Side-chain changes in a minibinder for a PAS fold-4 domain

An arginine stood out at the binding site, a positive charge on a strand beside a broad patch of leucines, methionines and phenylalanines. The target was a PAS fold-4 domain-containing protein from the Bacteroidota/Chlorobiota group, possibly just one domain of it, and the binder was a three-helix protein of 70 residues. Every structure, and every rise, fall or standstill in affinity, was estimated by computation rather than measured.

Target sequence: MYTSSPLQSLDLDTMMSFVSTVLAEMNLGLLIYHLEDPEDPLSLRLIYANAKASEYTGSDLAPLTGLTIAEAFPPLAATDLPDIYADMARGGHSRNLGTFEYPGDGRIEHSYYAVRAFPMPAHCVGIVFENITLRKQLEALIRKERQPGSS

Starting binder sequence: MSREELALKMIASILADTIADYKEAREENGDDEYDELIEILEALLKAVGRKLAGEDDAFEEFRELLRRYQ

Modelled complex:
Amino acid sequence: MYTSSPLQSLDLDTMMSFVSTVLAEMNLGLLIYHLEDPEDPLSLRLIYANAKASEYTGSDLAPLTGLTIAEAFPPLAATDLPDIYADMARGGHSRNLGTFEYPGDGRIEHSYYAVRAFPMPAHCVGIVFENITLRKQLEALIRKERQPGSS
Amino acid sequence: MSREELALKMIASILADTIADYKEAREENGDDEYDELIEILEALLKAVGRKLAGEDDAFEEFRELLRRYQ
């Protein structure tokens, strides 16, 4: 961009790119869902994924925008996350959801994430996360060296 | 609400949540490496708030802060 800083030209795409850059500097993946039907948690529709989210999942998530949560990330439909995310989209409070084990699908491998969710305007919910798979693997090895079978 | 206003409010929501998270981490770890990051994020949130309030040059203080950190 040769003309001006992105902060002086604040259209929606520029602002989301800026937010994505800030979060990437902080090593945070971001997903945003819109709750289309307040009465149906599975109506959560993925509307944004930053580049760090694609990196952490090992999959290009941009083509998944426009899909519902169950279409984009099928294992989540069987968890309580859609209910939690829908509550936040309706005006609930931020929650640190802790460690979430993603069992894998045809696109994303078995992995572990530290996840936090927060309400956003217009019936949206923001999800920030970090891939902690390596950390979990290292912790497991350390526990085996100290106390085999304690898990 | 305009698209710009909505986007600014969404950015503010993300920033507020991120700031809270790193302040928690700082308290738990006693680690001053978060101090500069929190300052930058708070300055950005303030700039977004000024822009939402209709202020001219809402991001000038934020850009000055960034210049001091390079």

In the starting model, the binder's first helix made most of the contacts. It met the target's helical residues Leu12, Met15, Val19 and Met26 and its strand residues Phe118, Met120 and Pro121, while binder Asp17 and Asp21 formed salt bridges with that arginine, Arg116. The other two helices reached target Leu10, Phe18 and Val22. Each variant was made from, and compared with, the best binder so far, called the baseline.

1. The change p.Ala25Arg increased predicted affinity. In the first helix, Ala25 had made no steady contact, whereas arginine lay against target Met26, probably because its long hydrocarbon stem could span the gap. Binder Arg63 also gained contacts with target Leu7 and Gln8, including a hydrogen bond to the Gln8 backbone, while binder Asp21 lost its salt bridge. This variant became the baseline.

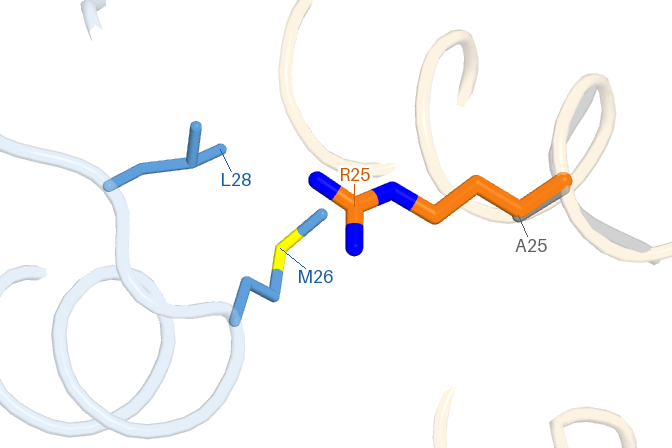
The p.Ala25Arg site near target Met26 and Leu28, with the old binder laid onto the new pose, the old side chain gray, the new one orange and target residues blue. Throughout, dashed lines are the polar contacts of just the one model drawn; a bond that most other predictions lack is treated as absent in the text.

2. With p.Leu8Gln/p.Leu44Val, predicted affinity decreased. Leu8 in the first helix had rested on target Leu12 and Met15, and Leu44 in the second on target Phe18. The variant could not be placed reliably on the target. A polar amide and a shorter side chain could each have weakened the hydrophobic cover, and neither was tested alone. The baseline was kept.

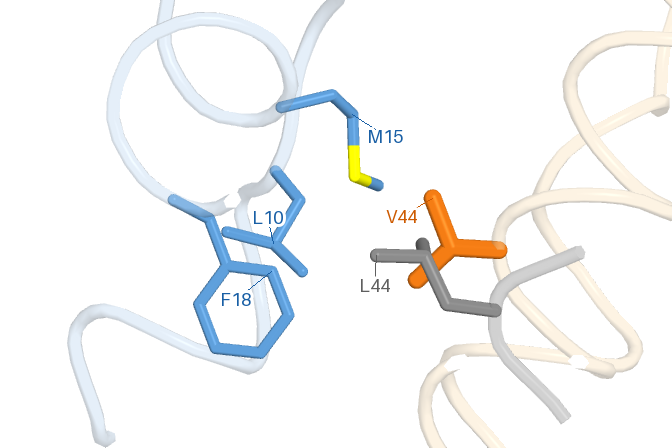
The p.Leu44Val change with target Leu10, Met15 and Phe18.

3. For p.Asp17Ala/p.Phe59Tyr, predicted affinity increased sharply. In the first helix, Ala17 gave up the aspartate's salt bridge to target Arg116 but still touched target Phe118, and binder Asp21 regained its own bridge to Arg116. In the third helix, Tyr59 kept the phenylalanine's contacts with target Leu10 and Met15. Binder Tyr34 also reached target Met26, although a few contacts elsewhere lapsed. A methyl group may have suited the aromatic Phe118 better than a carboxylate, but the credit could not be divided between the changes. Both were carried forward.

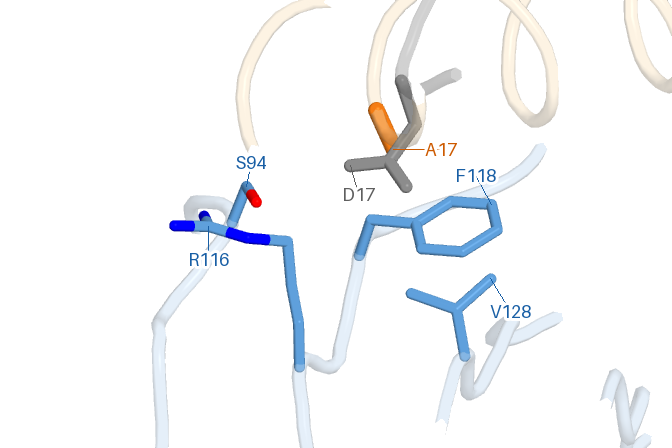
The p.Asp17Ala change with target Arg116, Phe118 and Val128.

4. Predicted affinity fell with p.Phe62Tyr. The third-helix phenylalanine had nestled against target Leu10 and Phe18, but tyrosine held no steady contact, and binder Asp21 lost its bridge to target Arg116. The added hydroxyl probably fitted poorly among these nonpolar neighbors, so the baseline kept Phe62.

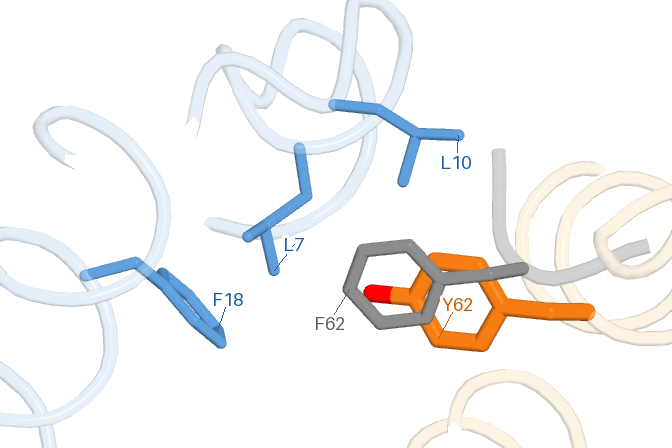
The p.Phe62Tyr change with target Leu7, Leu10 and Phe18.

5. The pair p.Ala17Leu/p.Leu37Glu brought a large decrease in predicted affinity. Ala17 had sat against target Phe118, and Leu37, in the second helix, against target Val22. No trustworthy bound arrangement emerged. Leucine may have crowded the strand surface, or glutamate may have placed a charge where a hydrophobic contact was needed. Neither change was retained.

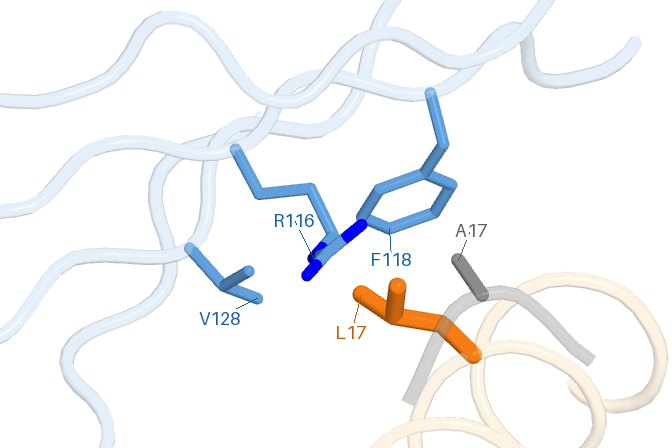
The p.Ala17Leu change with target Arg116, Phe118 and Val128.

6. Combining p.Glu4Tyr/p.Leu41Glu lowered predicted affinity. Near the start of the first helix, Tyr4 preserved the glutamate's contact with target Leu12 and added packing and a hydrogen bond with target Asp11. In the second helix, Leu41 had covered target Val22, whereas Glu41 met target Met26 instead, and several first-helix contacts were rearranged. Losing the leucine's nonpolar cover may have outweighed the new hydrogen bond, though the changes were not separated. The baseline stood.

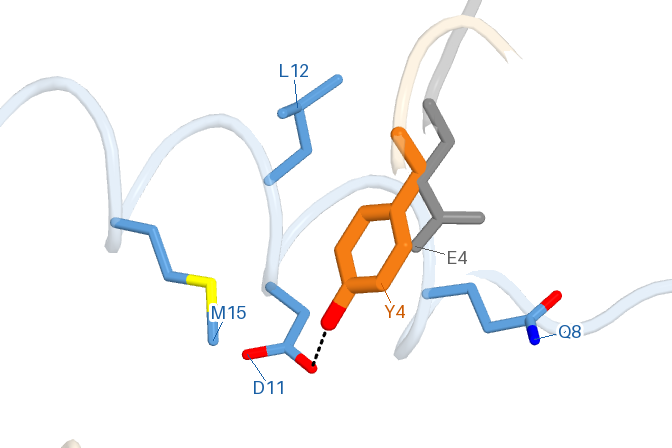
The p.Glu4Tyr change with target Gln8, Asp11, Leu12 and Met15.

7. After p.Glu4Asp, predicted affinity dropped steeply. Aspartate touched target Leu12 just as glutamate had, and the only contact lost was between binder Leu66 and target Leu7. The contacts did not explain so large an effect. Aspartate generally favors helices less than glutamate does, which may have contributed. Glu4 stayed.

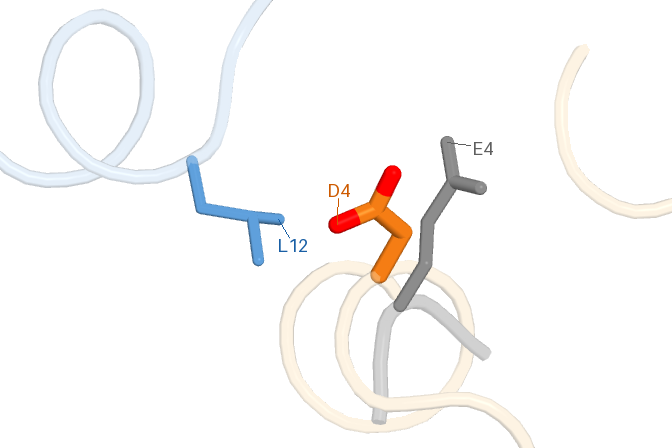
The p.Glu4Asp change beside target Leu12.

8. A large decrease in predicted affinity followed p.Ser13Phe/p.Phe62Gln. The small Ser13 of the first helix had fitted against target Phe118 and Met120, and Phe62 against target Leu10 and Phe18. The variant's position on the target was uncertain. A ring at position 13 may have been too bulky, while glutamine, like tyrosine earlier, brought a polar group to position 62. Either could have been responsible, and both were discarded.

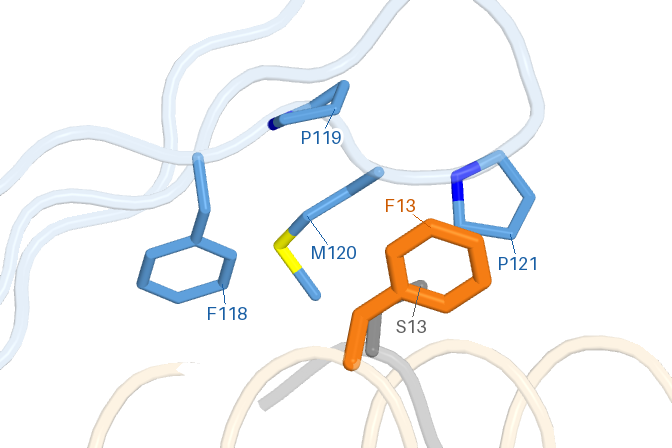
The p.Ser13Phe change with target Phe118, Pro119, Met120 and Pro121.

9. The change p.Arg3Leu decreased predicted affinity greatly. Arg3, early in the first helix, had no steady partner, and leucine only grazed target Leu12. Farther away, binder Ile11 gained target Met16, but binder Asp21 lost its bridge to target Arg116 and binder Tyr34 left target Met26. The local contacts offered no clear reason, so any effect was probably indirect. The baseline retained arginine.

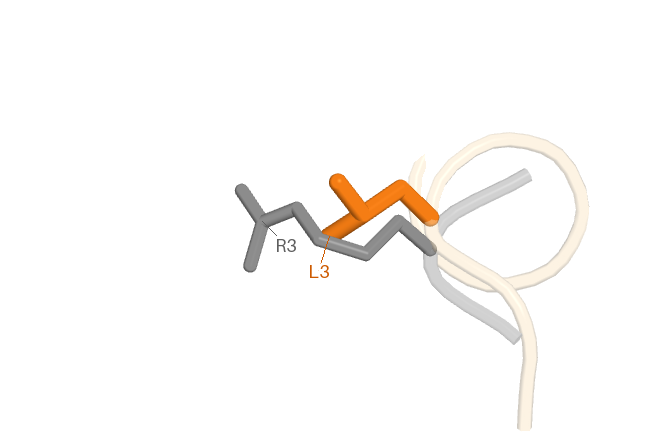
The p.Arg3Leu change, with no target residue close enough to be drawn.

10. With p.Ile14Arg, predicted affinity fell sharply. From the middle of the first helix, Ile14 had reached into a hydrophobic hollow formed by target Met16, Leu30, Phe118 and Met120. With arginine there, no dependable complex was modelled. Burying a long, charged side chain in that hollow was probably too costly, and isoleucine was kept.

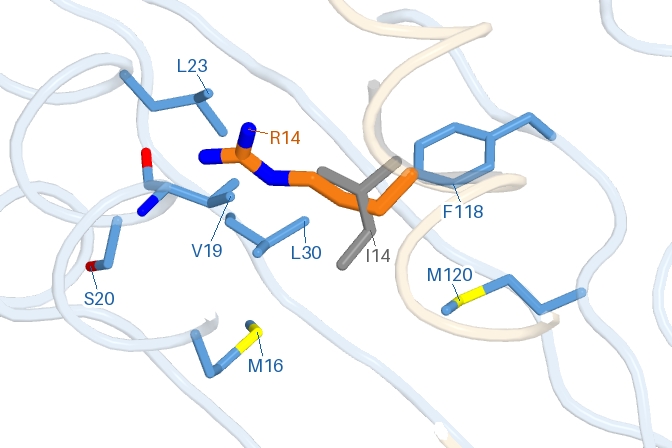
The p.Ile14Arg change near target Met16, Leu30, Phe118 and Met120, with the variant laid onto the earlier design's pose.

11. Predicted affinity rose with p.Leu37Tyr. Leucine had touched only target Val22, while tyrosine kept that contact and extended along the same target helix to Glu25 and Met26. The broad ring probably covered more nonpolar surface, and its hydroxyl may have been easy to accommodate near a polar edge. This variant became the baseline.

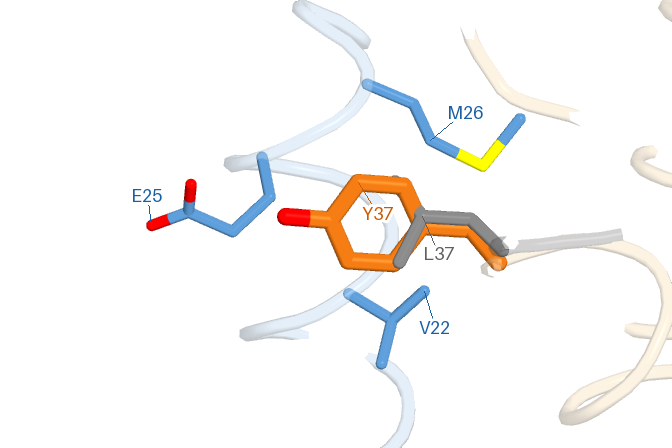
The p.Leu37Tyr change with target Val22, Glu25 and Met26.

12. The pair p.Ala17Gly/p.Tyr59Lys caused a steep decrease in predicted affinity. Alanine had packed against target Phe118, but glycine only brushed that residue and target Arg116. Lys59 held neither of the tyrosine's contacts with target Leu10 and Met15. The binder shifted, losing other packing and gaining, among other contacts, a salt bridge from its Arg25 to target Glu130. Both changes removed nonpolar contact, and glycine may also have loosened the helix, so neither could be singled out. The baseline was unchanged.

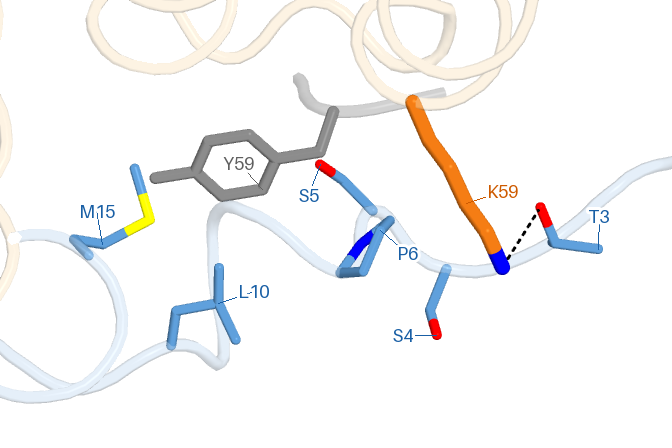
The p.Tyr59Lys change with target Pro6, Leu10 and Met15.

13. For p.Ala7Gly/p.Met10Gln, predicted affinity increased. Both positions lay in the first helix. Gly7 made only slight contact with target Leu12, on which alanine had rested, and binder Glu4 lost that partner too. Gln10 kept the methionine's contacts with target Met120 and Pro121 but not with target Cys124. These losses did not account for the gain, nor show which change produced it. Both entered the baseline.

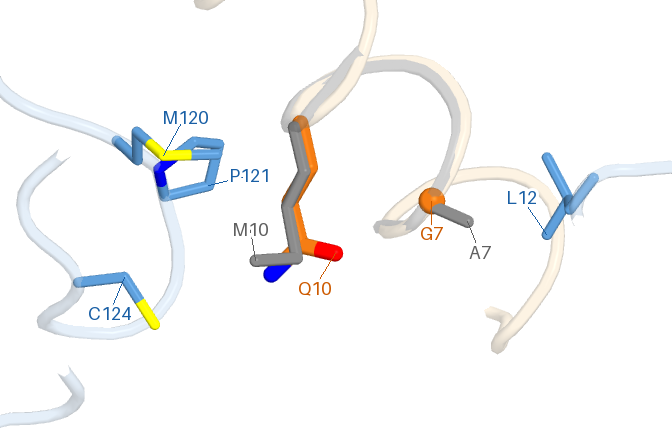
The p.Ala7Gly/p.Met10Gln changes with target Leu12, Met120, Pro121 and Cys124.

14. The change p.Leu66Met left predicted affinity essentially unchanged. Late in the third helix, leucine had skimmed target Leu7, whereas the more flexible methionine settled against target Phe18. Binder Arg25 also formed a salt bridge with target Glu130. The position appeared to accept either hydrophobic side chain, and the baseline kept leucine.

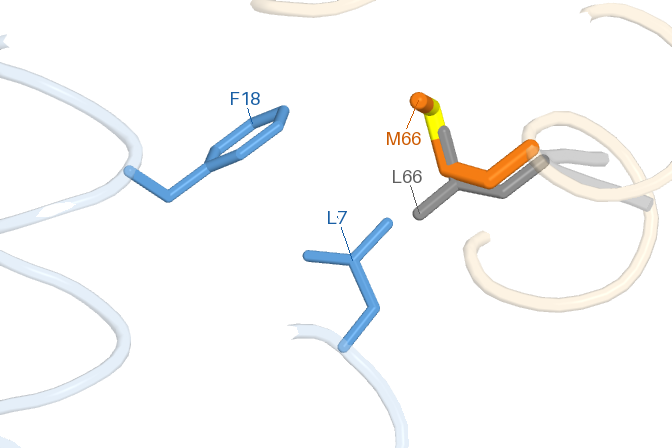
The p.Leu66Met change with target Leu7 and Phe18.

15. Predicted affinity decreased greatly with p.Tyr37Asp. Of the tyrosine's partners, target Val22, Glu25 and Met26, aspartate kept only Met26. Binder Thr18 and Tyr34 also lost their hold on that methionine, although new contacts formed elsewhere. A short, negative side chain probably covered Val22 poorly and may have been repelled by Glu25, a reading consistent with the earlier Glu37 variant. Tyr37 remained.

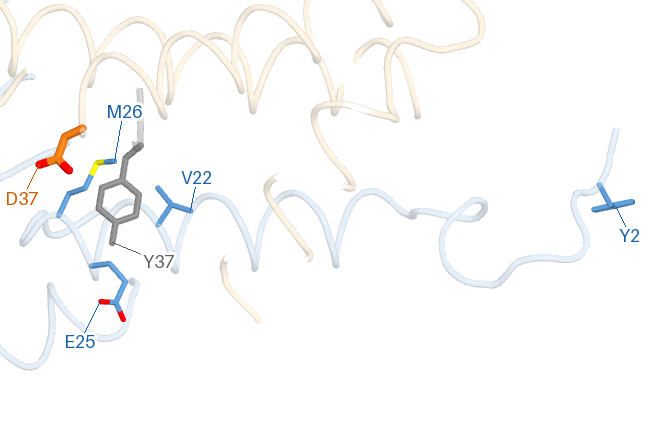
The p.Tyr37Asp change with target Val22, Glu25 and Met26.

16. With p.Lys9Arg/p.Thr18Ala, predicted affinity declined. In the first helix, arginine at position 9 made the same glancing contact with target Pro121 as lysine. Thr18 had fitted against target Leu23 and Met26, while alanine only just reached target Leu23 and Leu28. Gains elsewhere included a hydrogen bond from binder Glu24 to target Asn96. The lost threonine packing seemed the likelier cause, though it was not isolated. Neither change was adopted.

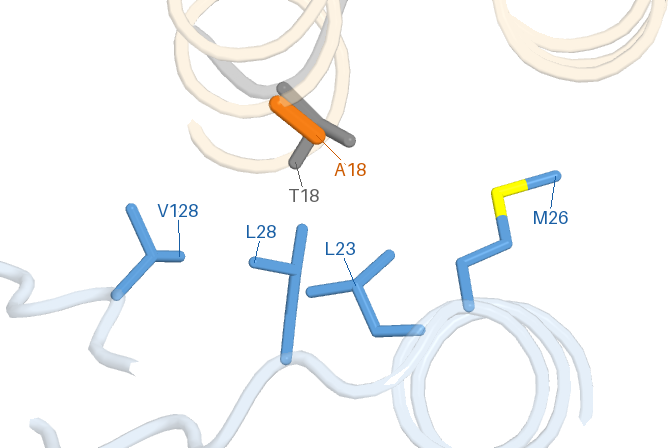
The p.Thr18Ala change with target Leu23, Met26 and Leu28.

The best design overall was variant 13, carrying p.Ala7Gly/p.Met10Gln/p.Asp17Ala/p.Ala25Arg/p.Leu37Tyr/p.Phe59Tyr. Its predicted affinity was far higher than that of the starting binder, and its interface was modelled with confidence.

Final binder sequence: MSREELGLKQIASILAATIADYKERREENGDDEYDEYIEILEALLKAVGRKLAGEDDAYEEFRELLRRYQ

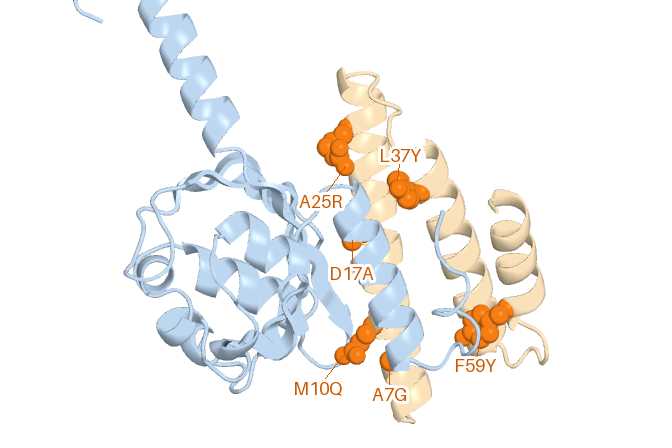
The whole final complex, with the target pale blue, the binder pale orange and the side chains that differ from the start as orange spheres.

The predictions favored a largely hydrophobic binder face with charge at its edge. Single changes gave the clearest support to nonpolar Ile14 in the hollow by target Met16, Leu30, Phe118 and Met120, to Tyr37 across target Val22, Glu25 and Met26, and to Phe62, without a hydroxyl, against target Phe18. Arginine was preferred to alanine at binder position 25, although it had no steady contact in the final model.

Paired changes suggested, less firmly, keeping small Ser13 and Ala17 against the target's strand, Thr18 against target Leu23 and Met26, an aromatic ring at binder position 59 over target Leu10 and Met15, and leucines at binder positions 8, 41 and 44. The Gly7 and Gln10 pair was also favored, for unclear reasons. In the final model, binder Asp21 and Glu24 supplied the salt bridges to target Arg116.

The predictions argued against putting charge at binder positions 14 and 37 and, more tentatively, against charge at 41 and 59 or bulk at 13 and 17. They also favored leaving binder Arg3 and Glu4 in place, even though neither held a steady target contact in the final complex.